# Side-chain swaps in a nanobody against a RelE/ParE family toxin

The target was a RelE/ParE family toxin from a type II toxin-antitoxin system of Campylobacterales.

Target sequence: MHKILYSNQAYTDLEEAISYISKESSRNAFEYLSRYENKIELLKLNPNMGNDCKNKNIKKSCKILVHESHIIVYKVIKSKKEIFIIRIFHASVNYKNKL

The site was a mostly helical surface with a strand at one edge. The binder was a 124-residue nanobody, numbered here sequentially rather than by an antibody scheme.

Starting sequence: EVQLLESGGGEVQPGGSLRLSCAASGFTLSKGFMSWYRQAPGKQREWVSTIFIGGNLLYAESVKGRFTISRDNAKNTLYLQMSSLRAEDTAVYYCAKAEDFPLVLTPNDDGAYWGQGTLVTVKP

The predicted pose of the binder on its target:
């Protein structure tokens, strides 16, 4: 099973998403985080479940996984059995120019 | 080696206050997600509060407005200030650090480092 690692920016991205939701509802933030954790567990079992970034005209070696209103950008490091979470963007963001 | 040591539990009257401490060693506390959990007799362990790396705070609805999570980076120590305590707050309180993913809401013995717990008893 793959180990999940986060970039510093990805931690900040997740925190900001949760903080934003919590301003409206602590229950919604709690439930969002729970569903996020479940999605990451699925990703550990299926590292290639995301869409290849090449299919989105992004020249980086990465994959994109949609989770609710957010987009998880990650890569798989097969030699180390690692999944590296690069960024988490809100789906409304033009994220391709930020990669 | 990661170690977490809770202290500050005890007996208190309803409406009273206690401050729990969690001394951390083997890692820098401010560079991880840190959480408090509690387990009442005969119940499953439940999440109480989290402090995020950037300092944002999240609380369970049952404790919001009564409990305050904080940290002291110089002492590498996590705190839970509890006020307006009720009988239903009686539990063993644990601090926790997730190993490689924030296990904020679904605690288990795998994938996180746990302290030994500190007992809080709110008298009826």
């Amino acid at each position: 099973m793959h180990k999940i690692l986060y970039s510093n920016q990805a931690y900040t991205d997740l925190e900001e998403a949760i903080s934003y939701i919590s301003k409206e509802s602590s229950r919604n933030a709690f439930e969002y985080l729970s569903r996020y954790e479940n999605k990451i567990e699925l990703l550990k079992l299926n590292p290639n479940m995301g869409n290849d970034c090449k299919n989105k005209n992004i020249k980086k070696s990465c994959k994109i996984l949609v989770h609710e209103s957010h987009i998880i950008v990650y890569k798989v490091i097969k030699s180390k059995k690692e999944i590296f979470i690069i960024r988490i963007f809100h789906a409304s963001v033009n994220y391709k120019n930020k990669l | 080696e990661v170690q977490l040591l809770e202290s500050g539990g005890g007996e208190v009257q309803p409406g009273g206050s206690l401050r729990l401490s969690c001394a951390a060693s083997g890692f820098t506390l401010s560079k991880g997600f840190m959480s408090w959990y509690r387990q009442a007799p005969g119940k499953q362990r439940e999440w109480v509060s989290t402090i995020f790396i950037g300092g944002n705070l999240l609380y369970a609805e049952s404790v919001k407005g009564r409990f305050t999570i904080s940290r002291d980076n110089a002492k590498n120590t996590l705190y839970l200030q509890m006020s307006s305590l009720r009988a239903e707050d009686t539990a063993v309180y644990y601090c926790a650090k997730a190993e490689d993913f924030p296990l904020v809401l679904t605690p288990n013995d795998d994938g996180a480092y746990w302290g030994q717990g500190t007992l809080v008893t709110v008298k009826p």

All structures and outcomes were computed predictions, and no binding was measured.

At the start, the binder's CDR2 loop met target Tyr11, Glu15 and Ile18, while CDR3 reached target Tyr6 and the stretch from Phe30 to Ile40. In the binder's framework, Trp47 rested on target Phe30, and Lys64 hydrogen-bonded to target Ser26. Every swap was in the binder, and each mutant was compared with its parent, the best design up to that point.

## Mutant 1: p.Phe101Ile

The p.Phe101Ile mutant was compared with the parent, and its predicted binding was judged equivalent. In CDR3, Phe101 had lain against target Tyr6, Glu37 and Ile40, of which isoleucine kept only Glu37. A new salt bridge from binder Asp100 to target Lys44 may have compensated. The parent stayed.

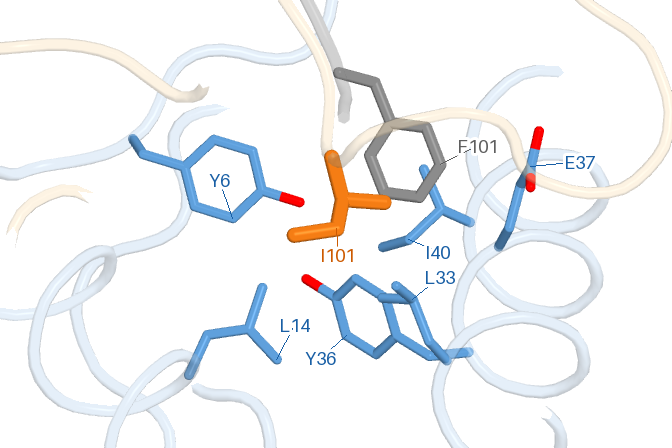
The p.Phe101Ile swap, with the old side chain gray, the new one orange, and target residues including Tyr6, Glu37 and Ile40 blue. Throughout, dashed lines are the polar contacts of just the one model drawn; the description keeps to bonds found in a majority of the models.

## Mutant 2: p.Phe52Lys and p.Thr106Arg

With p.Phe52Lys and p.Thr106Arg, modelled binding appeared greatly diminished. Phe52 in CDR2 had covered target Glu15 and Ile18, and Thr106 in CDR3 had hydrogen-bonded to target Glu37. Despite putting positive charges near glutamates, the mutant could not be placed reliably, perhaps because it lost the ring's packing. It was dropped.

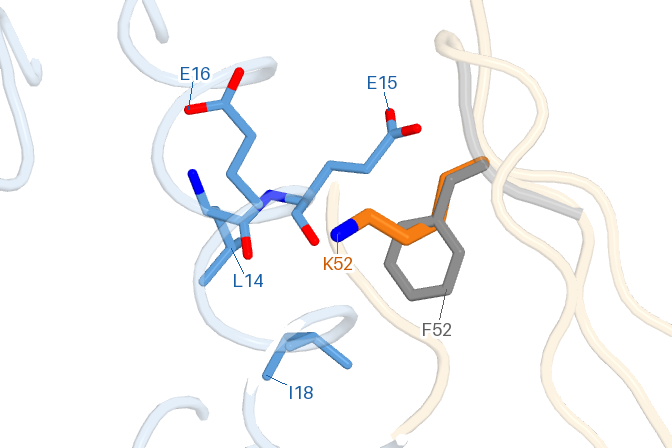
The p.Phe52Lys swap, laid onto the parent's pose beside target Glu15 and Ile18.

## Mutant 3: p.Phe101Pro and p.Leu105Ile

The predicted consequence of p.Phe101Pro and p.Leu105Ile was preserved binding. Pro101 only grazed target Tyr6 and Tyr11. Leu105 in CDR3 had nestled against target Phe30, Leu33 and Ser34, whereas isoleucine just brushed Phe30. The thinner contacts did not explain the tie, and the parent stood.

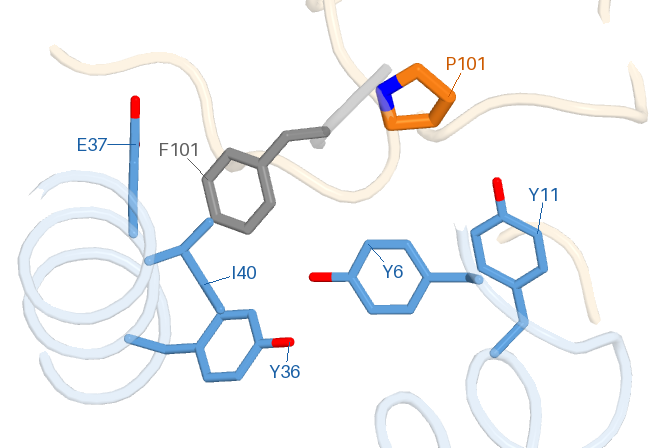
The p.Phe101Pro swap with target Tyr6, Tyr11 and Glu37.

## Mutant 4: p.Phe52Lys and p.Gly55Arg

For p.Phe52Lys with p.Gly55Arg, computed affinity was classed as severely compromised. Gly55 in CDR2 had sat at the fringe of target Glu15, which binder Phe52 covered. No dependable complex emerged, and the mutant was discarded. Lys52, shared with mutant 2, was the likelier cause, though it was never tested alone.

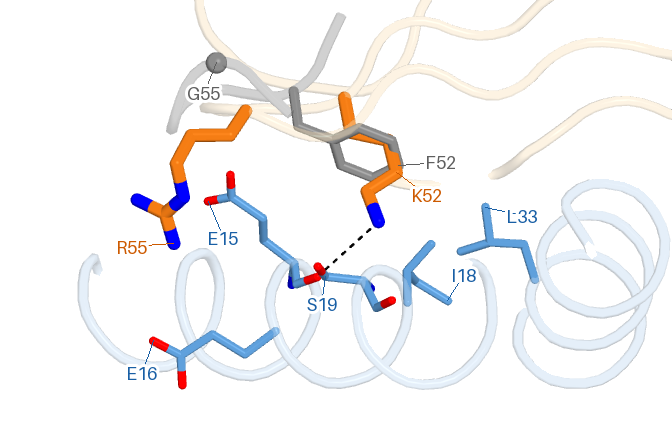
The p.Phe52Lys and p.Gly55Arg swaps with target Glu15, Ile18 and Ser19.

## Mutant 5: p.Phe101Thr, p.Leu103His and p.Leu105Asp

Predicted binding strength with p.Phe101Thr, p.Leu103His and p.Leu105Asp seemed far lower than the parent's. Three hydrophobic CDR3 residues became polar, including Leu103, which had skimmed target Glu37, and the binder's placement became uncertain. A carboxylate facing target Phe30 and Leu33 was plausibly costly, but its effect was not isolated. None was kept.

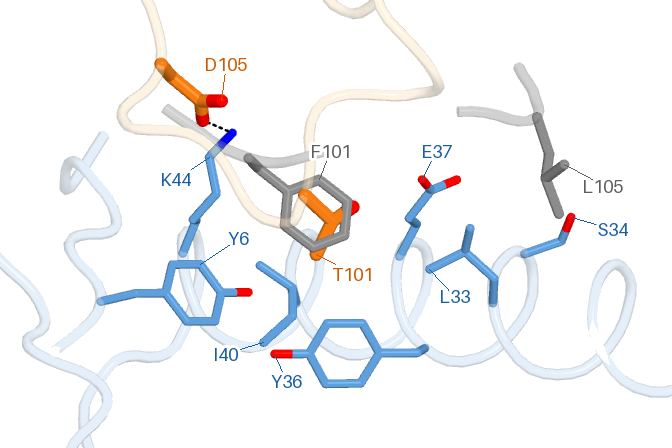
The p.Phe101Thr and p.Leu105Asp swaps with target Tyr6, Leu33 and Glu37.

## Mutant 6: p.Val104Ile and p.Thr106Val

The mutant carrying p.Val104Ile and p.Thr106Val was judged equivalent to the parent in predicted binding. Ile104 in CDR3 kept the backbone hydrogen bond to target Glu37 and added packing against target Leu33. Val106, lacking a hydroxyl, lost its hydrogen bond to that glutamate, suggesting the bond was dispensable or its loss offset. The parent remained.

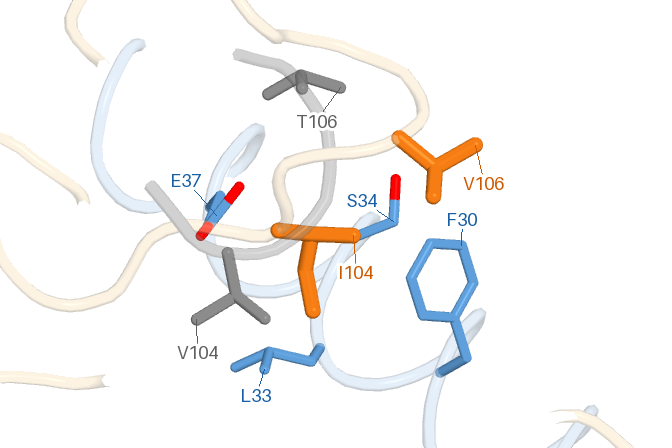
The p.Val104Ile and p.Thr106Val swaps with target Leu33 and Glu37.

## Mutant 7: p.Asp100Trp, p.Leu105Val and p.Thr106Lys

In the presence of p.Asp100Trp, p.Leu105Val and p.Thr106Lys, computed binding appeared diminished. Asp100 in CDR3 had lightly contacted target Lys3, Tyr6 and Lys44. Removing an acid near lysines, or shortening binder Leu105, might have hurt, but without a trustworthy structure the cause stayed open. The mutant was set aside.

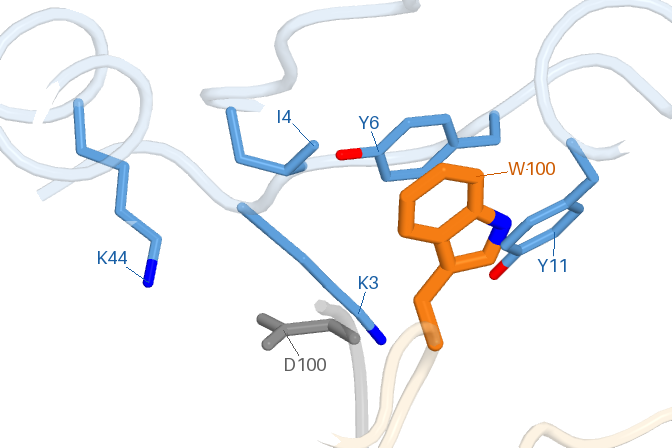
The p.Asp100Trp swap, laid onto the parent's pose near target Lys3, Tyr6 and Lys44.

## Mutant 8: p.Phe33Leu and p.Phe101Asn

The modelled result of p.Phe33Leu and p.Phe101Asn was preserved binding. Position 33 in CDR1 lost its faint contact with target Tyr11, and Asn101 only skirted target Tyr6 and Tyr11. Binder Asp100 gained the salt bridge to target Lys44 while binder Leu105 left target Phe30, possibly an even trade. Neither swap was adopted.

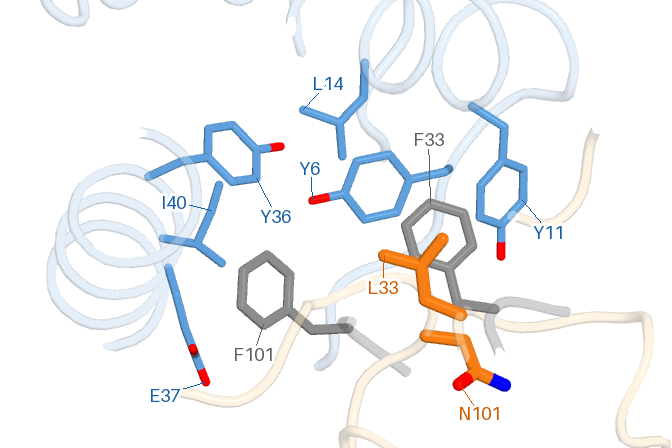
The p.Phe101Asn and p.Phe33Leu swaps with target Tyr6, Tyr11 and Glu37.

## Mutant 9: p.Phe52Arg, p.Val104His and p.Thr106Asn

For p.Phe52Arg, p.Val104His and p.Thr106Asn, predicted affinity was heavily compromised. The swaps replaced the ring over target Ile18 and the CDR3 residues bonded to target Glu37, leaving no credible binding arrangement. A charge at binder position 52 was again a suspect, and the parent was retained.

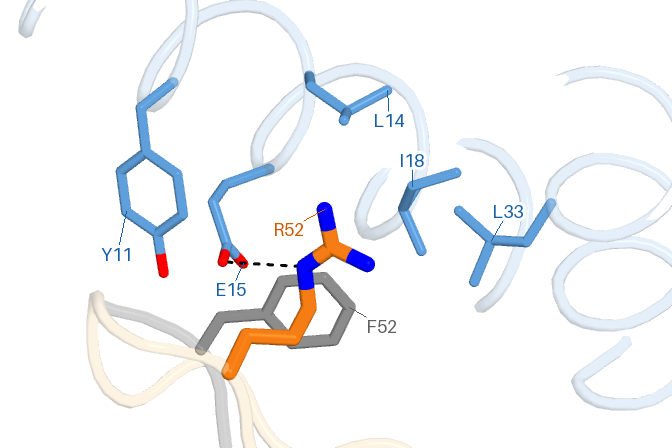
The p.Phe52Arg swap with target Glu15, Ile18 and Leu33.

## Mutant 10: p.Phe101Pro

Expected binding strength for p.Phe101Pro alone seemed level with the parent's. Proline leaned on target Tyr11 in place of Tyr6, Glu37 and Ile40. Binder Gly55 gained a backbone hydrogen bond to target Glu15, and binder Leu105 came off target Phe30. Gains and losses apparently cancelled, and the parent stayed.

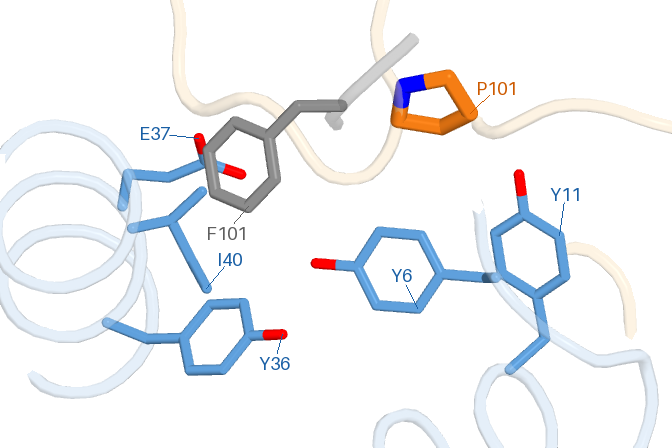
The p.Phe101Pro swap with target Tyr6, Tyr11 and Ile40.

## Mutant 11: p.Phe33Ser

The p.Phe33Ser mutant was assessed against the parent, and its modelled binding was judged equivalent. Serine exchanged a marginal contact with target Tyr11 for one with Glu15. Binder Asp100 paired with target Lys44 and binder Pro102 met target Leu14, while binder Leu105 lost target Phe30. The CDR1 ring seemed to contribute little here. The swap was not kept.

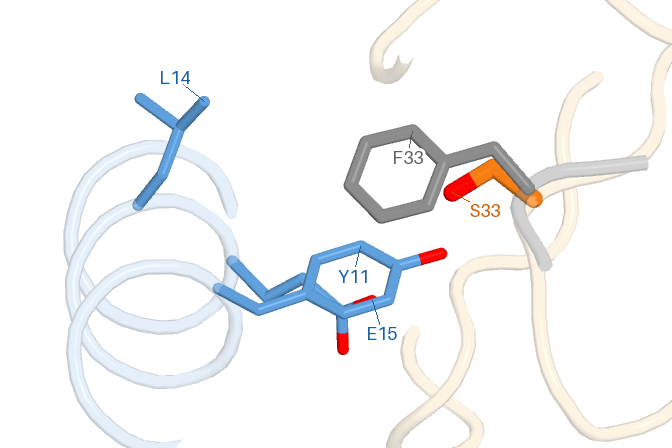
The p.Phe33Ser swap with target Tyr11, Leu14 and Glu15.

## Mutant 12: p.Ile53Phe

With p.Ile53Phe, predicted binding appeared unaffected. Like isoleucine, phenylalanine at this CDR2 position lay against target Tyr11, suggesting that either hydrophobic group sufficed. It added a backbone hydrogen bond to target Glu15, and binder Glu61 reached target Ser26, without evident benefit. The parent stood.

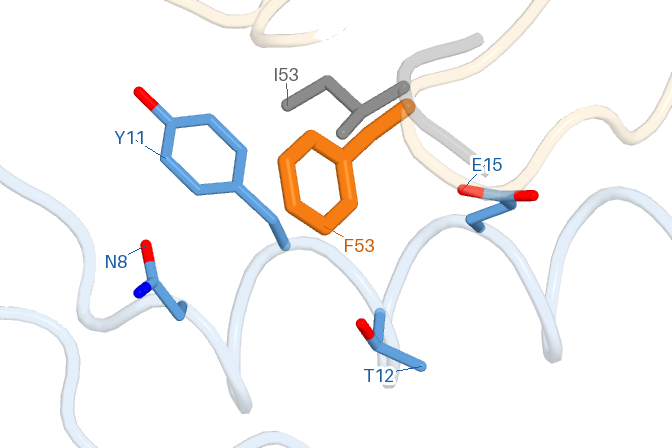
The p.Ile53Phe swap with target Tyr11 and Glu15.

## Mutant 13: p.Asn56Gly and p.Val104Arg

The computed consequence of p.Asn56Gly and p.Val104Arg was preserved binding. Asn56 in CDR2 had hardly reached target Glu15 and Ser19. Now the backbones of binder Gly55 and Gly56 bonded to that glutamate, and binder Leu58 met target Ile18. Arg104 lay along target Glu37 and hydrogen-bonded to target Asn38, while binder Leu103 took over the backbone bond to Glu37. Binder Leu105 lost target Phe30, perhaps offsetting these gains. The parent remained.

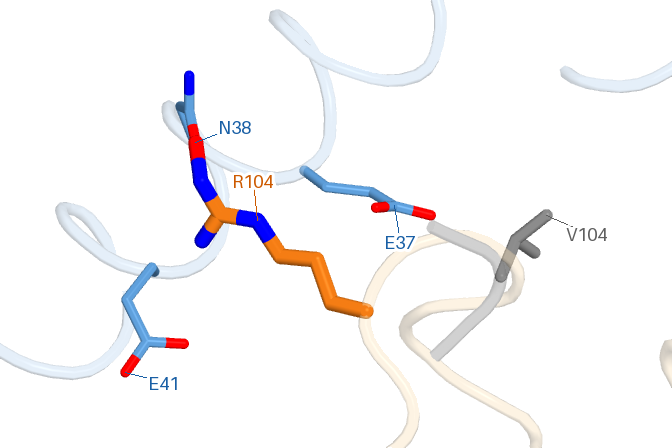
The p.Val104Arg swap near target Glu37, Asn38 and Glu41, with the parent laid onto the new pose.

## Mutant 14: p.Phe52Tyr

For p.Phe52Tyr, predicted affinity was classed as compromised. Adding only a hydroxyl to the ring that covered target Glu15 and Ile18 left the complex poorly defined. This single swap suggested a snug spot with little tolerance for extra bulk or polarity, consistent with the lysine and arginine mutants. Phe52 stayed.

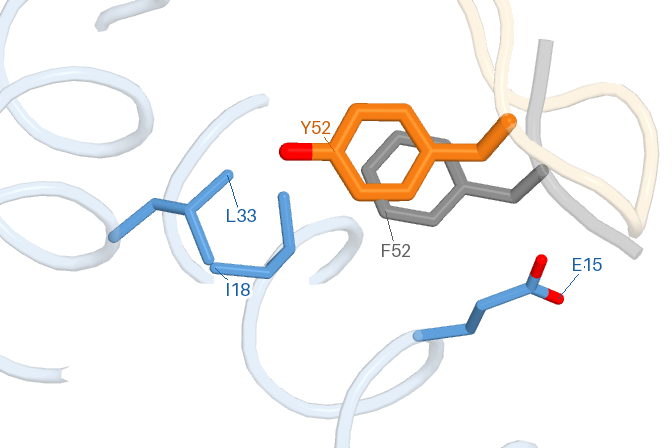
The p.Phe52Tyr swap with target Glu15, Ile18 and Leu33.

## Mutant 15: p.Gly54Lys, p.Asn56Ala and p.Pro102Ser

Modelled binding strength with p.Gly54Lys, p.Asn56Ala and p.Pro102Ser seemed higher than the parent's. Lys54 in CDR2 kept glycine's backbone hydrogen bond to target Glu15, while its long side chain lay across target Tyr11 and Glu15 and bonded to target Asn8. Ala56 packed against the same glutamate and bonded to it through the backbone, as did binder Gly55.

In CDR3, Ser102 settled against target Glu37, which proline had only grazed, and elsewhere binder Leu58 gained target Ile18. A closer CDR2 fit was a plausible explanation, although no swap could be credited alone. This mutant became the parent.

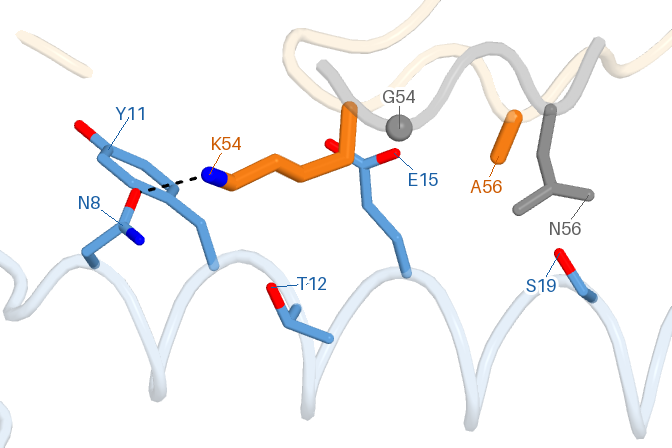
The p.Gly54Lys and p.Asn56Ala swaps with target Asn8, Tyr11 and Glu15.

## Mutant 16: p.Phe33His and p.Leu103Thr

The mutant with p.Phe33His and p.Leu103Thr was compared with the new parent, and its predicted binding was judged better. His33 rested on target Tyr11, as Phe33 had in that parent, and Thr103 stayed at the margin of target Glu37. The hydrogen bond to target Ser26 passed from binder Lys64 to Glu61. These small shifts did not explain the gain. Both swaps were carried forward.

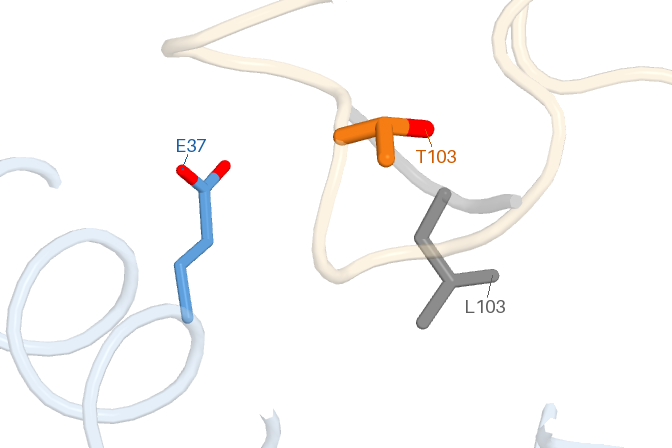
The p.Leu103Thr swap near target Glu37, with the parent laid onto the new pose.

## Mutant 17: p.Leu58Asp

In the presence of p.Leu58Asp, computed binding appeared sharply diminished. Leu58 in CDR2 had covered target Ile18 and Ala29, and the mutant found no convincing position. Burying a carboxylate against those nonpolar side chains would probably strip its water without offering a partner. Leu58 was retained.

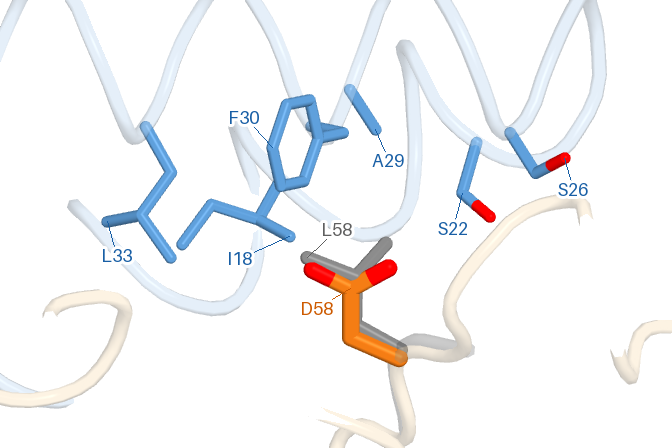
The p.Leu58Asp swap, laid onto the parent's pose near target Ile18 and Ala29.

## Mutant 18: p.Phe101Pro

The predicted consequence of p.Phe101Pro in this parent was greatly strengthened binding. Phe101 had by now pressed against target Tyr6, Tyr11, Leu14, Glu15, Ile18 and Tyr36, whereas proline merely brushed Tyr11. Binder Lys64 and the backbone of binder Tyr59 gained hydrogen bonds to target Ser26. Binder Ser102 moved from target Glu37 and Ile40 to Tyr6, and binder Leu105 stopped packing against target Glu37.

The same swap had been neutral in mutant 10, so its benefit evidently depended on the intervening swaps. Proline may have favored a useful loop shape once its neighbors were Ser102 and Thr103. This mutant became the parent.

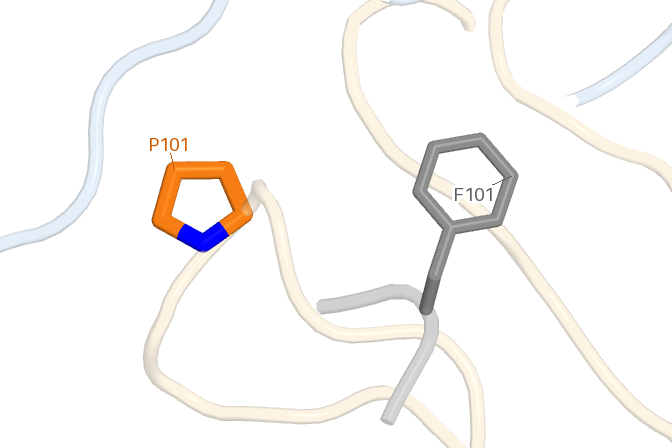
The p.Phe101Pro swap, with the parent laid onto the new pose and no target residue near enough to draw.

## Mutant 19: p.Ala56Gly, p.Ser102Pro and p.Thr103Leu

For p.Ala56Gly, p.Ser102Pro and p.Thr103Leu, expected affinity was severely compromised. Gly56 kept the backbone bond to target Glu15 but lost alanine's packing. Pro102 contacted target Glu37 instead of Tyr6, and Leu103 met target Leu33 and made a backbone bond to Glu37. Binder Leu105 lost its own backbone bond to that glutamate and its contact with target Ser34, and binder Lys64 released the backbone of target Ser22. Consecutive prolines may have distorted CDR3, but the swaps were not separated. None was kept.

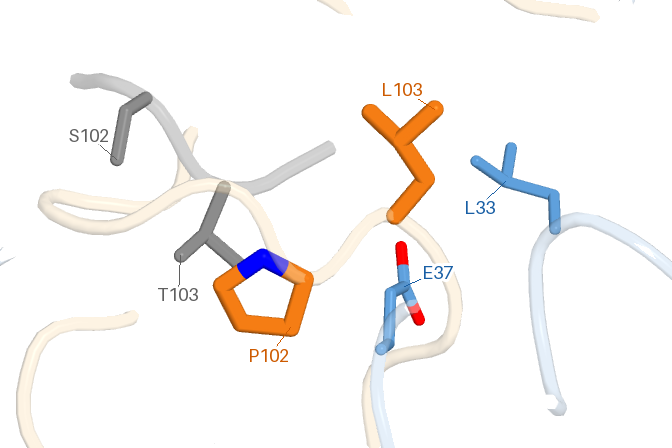
The p.Ser102Pro and p.Thr103Leu swaps near target Leu33 and Glu37, with the parent laid onto the new pose.

## The final design and what the predictions favored

Mutant 18 was the best design overall, with a confidently modelled interface and far better predicted binding than the start. It carried p.Phe33His, p.Gly54Lys, p.Asn56Ala, p.Phe101Pro, p.Pro102Ser and p.Leu103Thr.

Final sequence: EVQLLESGGGEVQPGGSLRLSCAASGFTLSKGHMSWYRQAPGKQREWVSTIFIKGALLYAESVKGRFTISRDNAKNTLYLQMSSLRAEDTAVYYCAKAEDPSTVLTPNDDGAYWGQGTLVTVKP

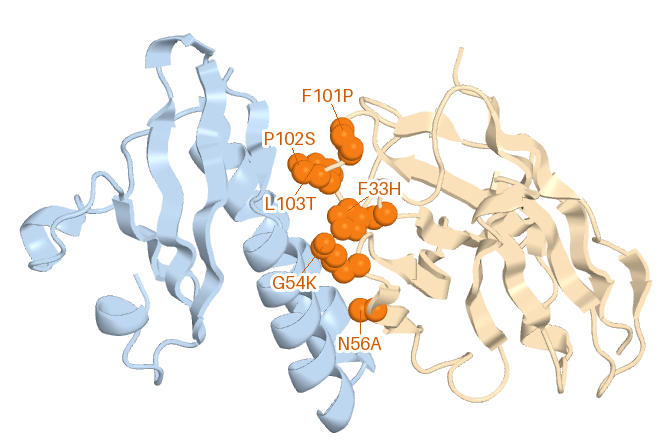
The final complex, with the target pale blue, the binder pale orange and the side chains that differ from the start as orange spheres.

The predictions favored a nonpolar center, with binder Phe52 and Leu58 over target Ile18, and binder Trp47 and Leu105 on target Phe30. Beside it, the backbone of binder residues 53 to 56 hydrogen-bonded to target Glu15. The preferred CDR2 combined a hydrophobic residue at 53, a lysine at 54 reaching target Asn8, and a small alanine at 56, with binder His33 helping to cover target Tyr11.

In CDR3, the predictions favored Pro101 followed by the small polar Ser102 and Thr103, with the backbones of hydrophobic Val104 and Leu105 bonded to target Glu37. Both target glutamates were thus held largely by the binder's main chain. At the rim, binder Asp100 paired with target Lys44, and binder Tyr59, Glu61 and Lys64 bonded to target Ser26.

The clearest changes to avoid were tyrosine at binder position 52 and aspartate at 58, each tested alone. Combined swaps also argued against a positive charge at 52, aspartate at 105, and restoring Pro102 and Leu103 beside Pro101. Binder positions 33 and 101 tolerated varied side chains in the starting design, but a swap that was neutral in one parent could matter greatly in another.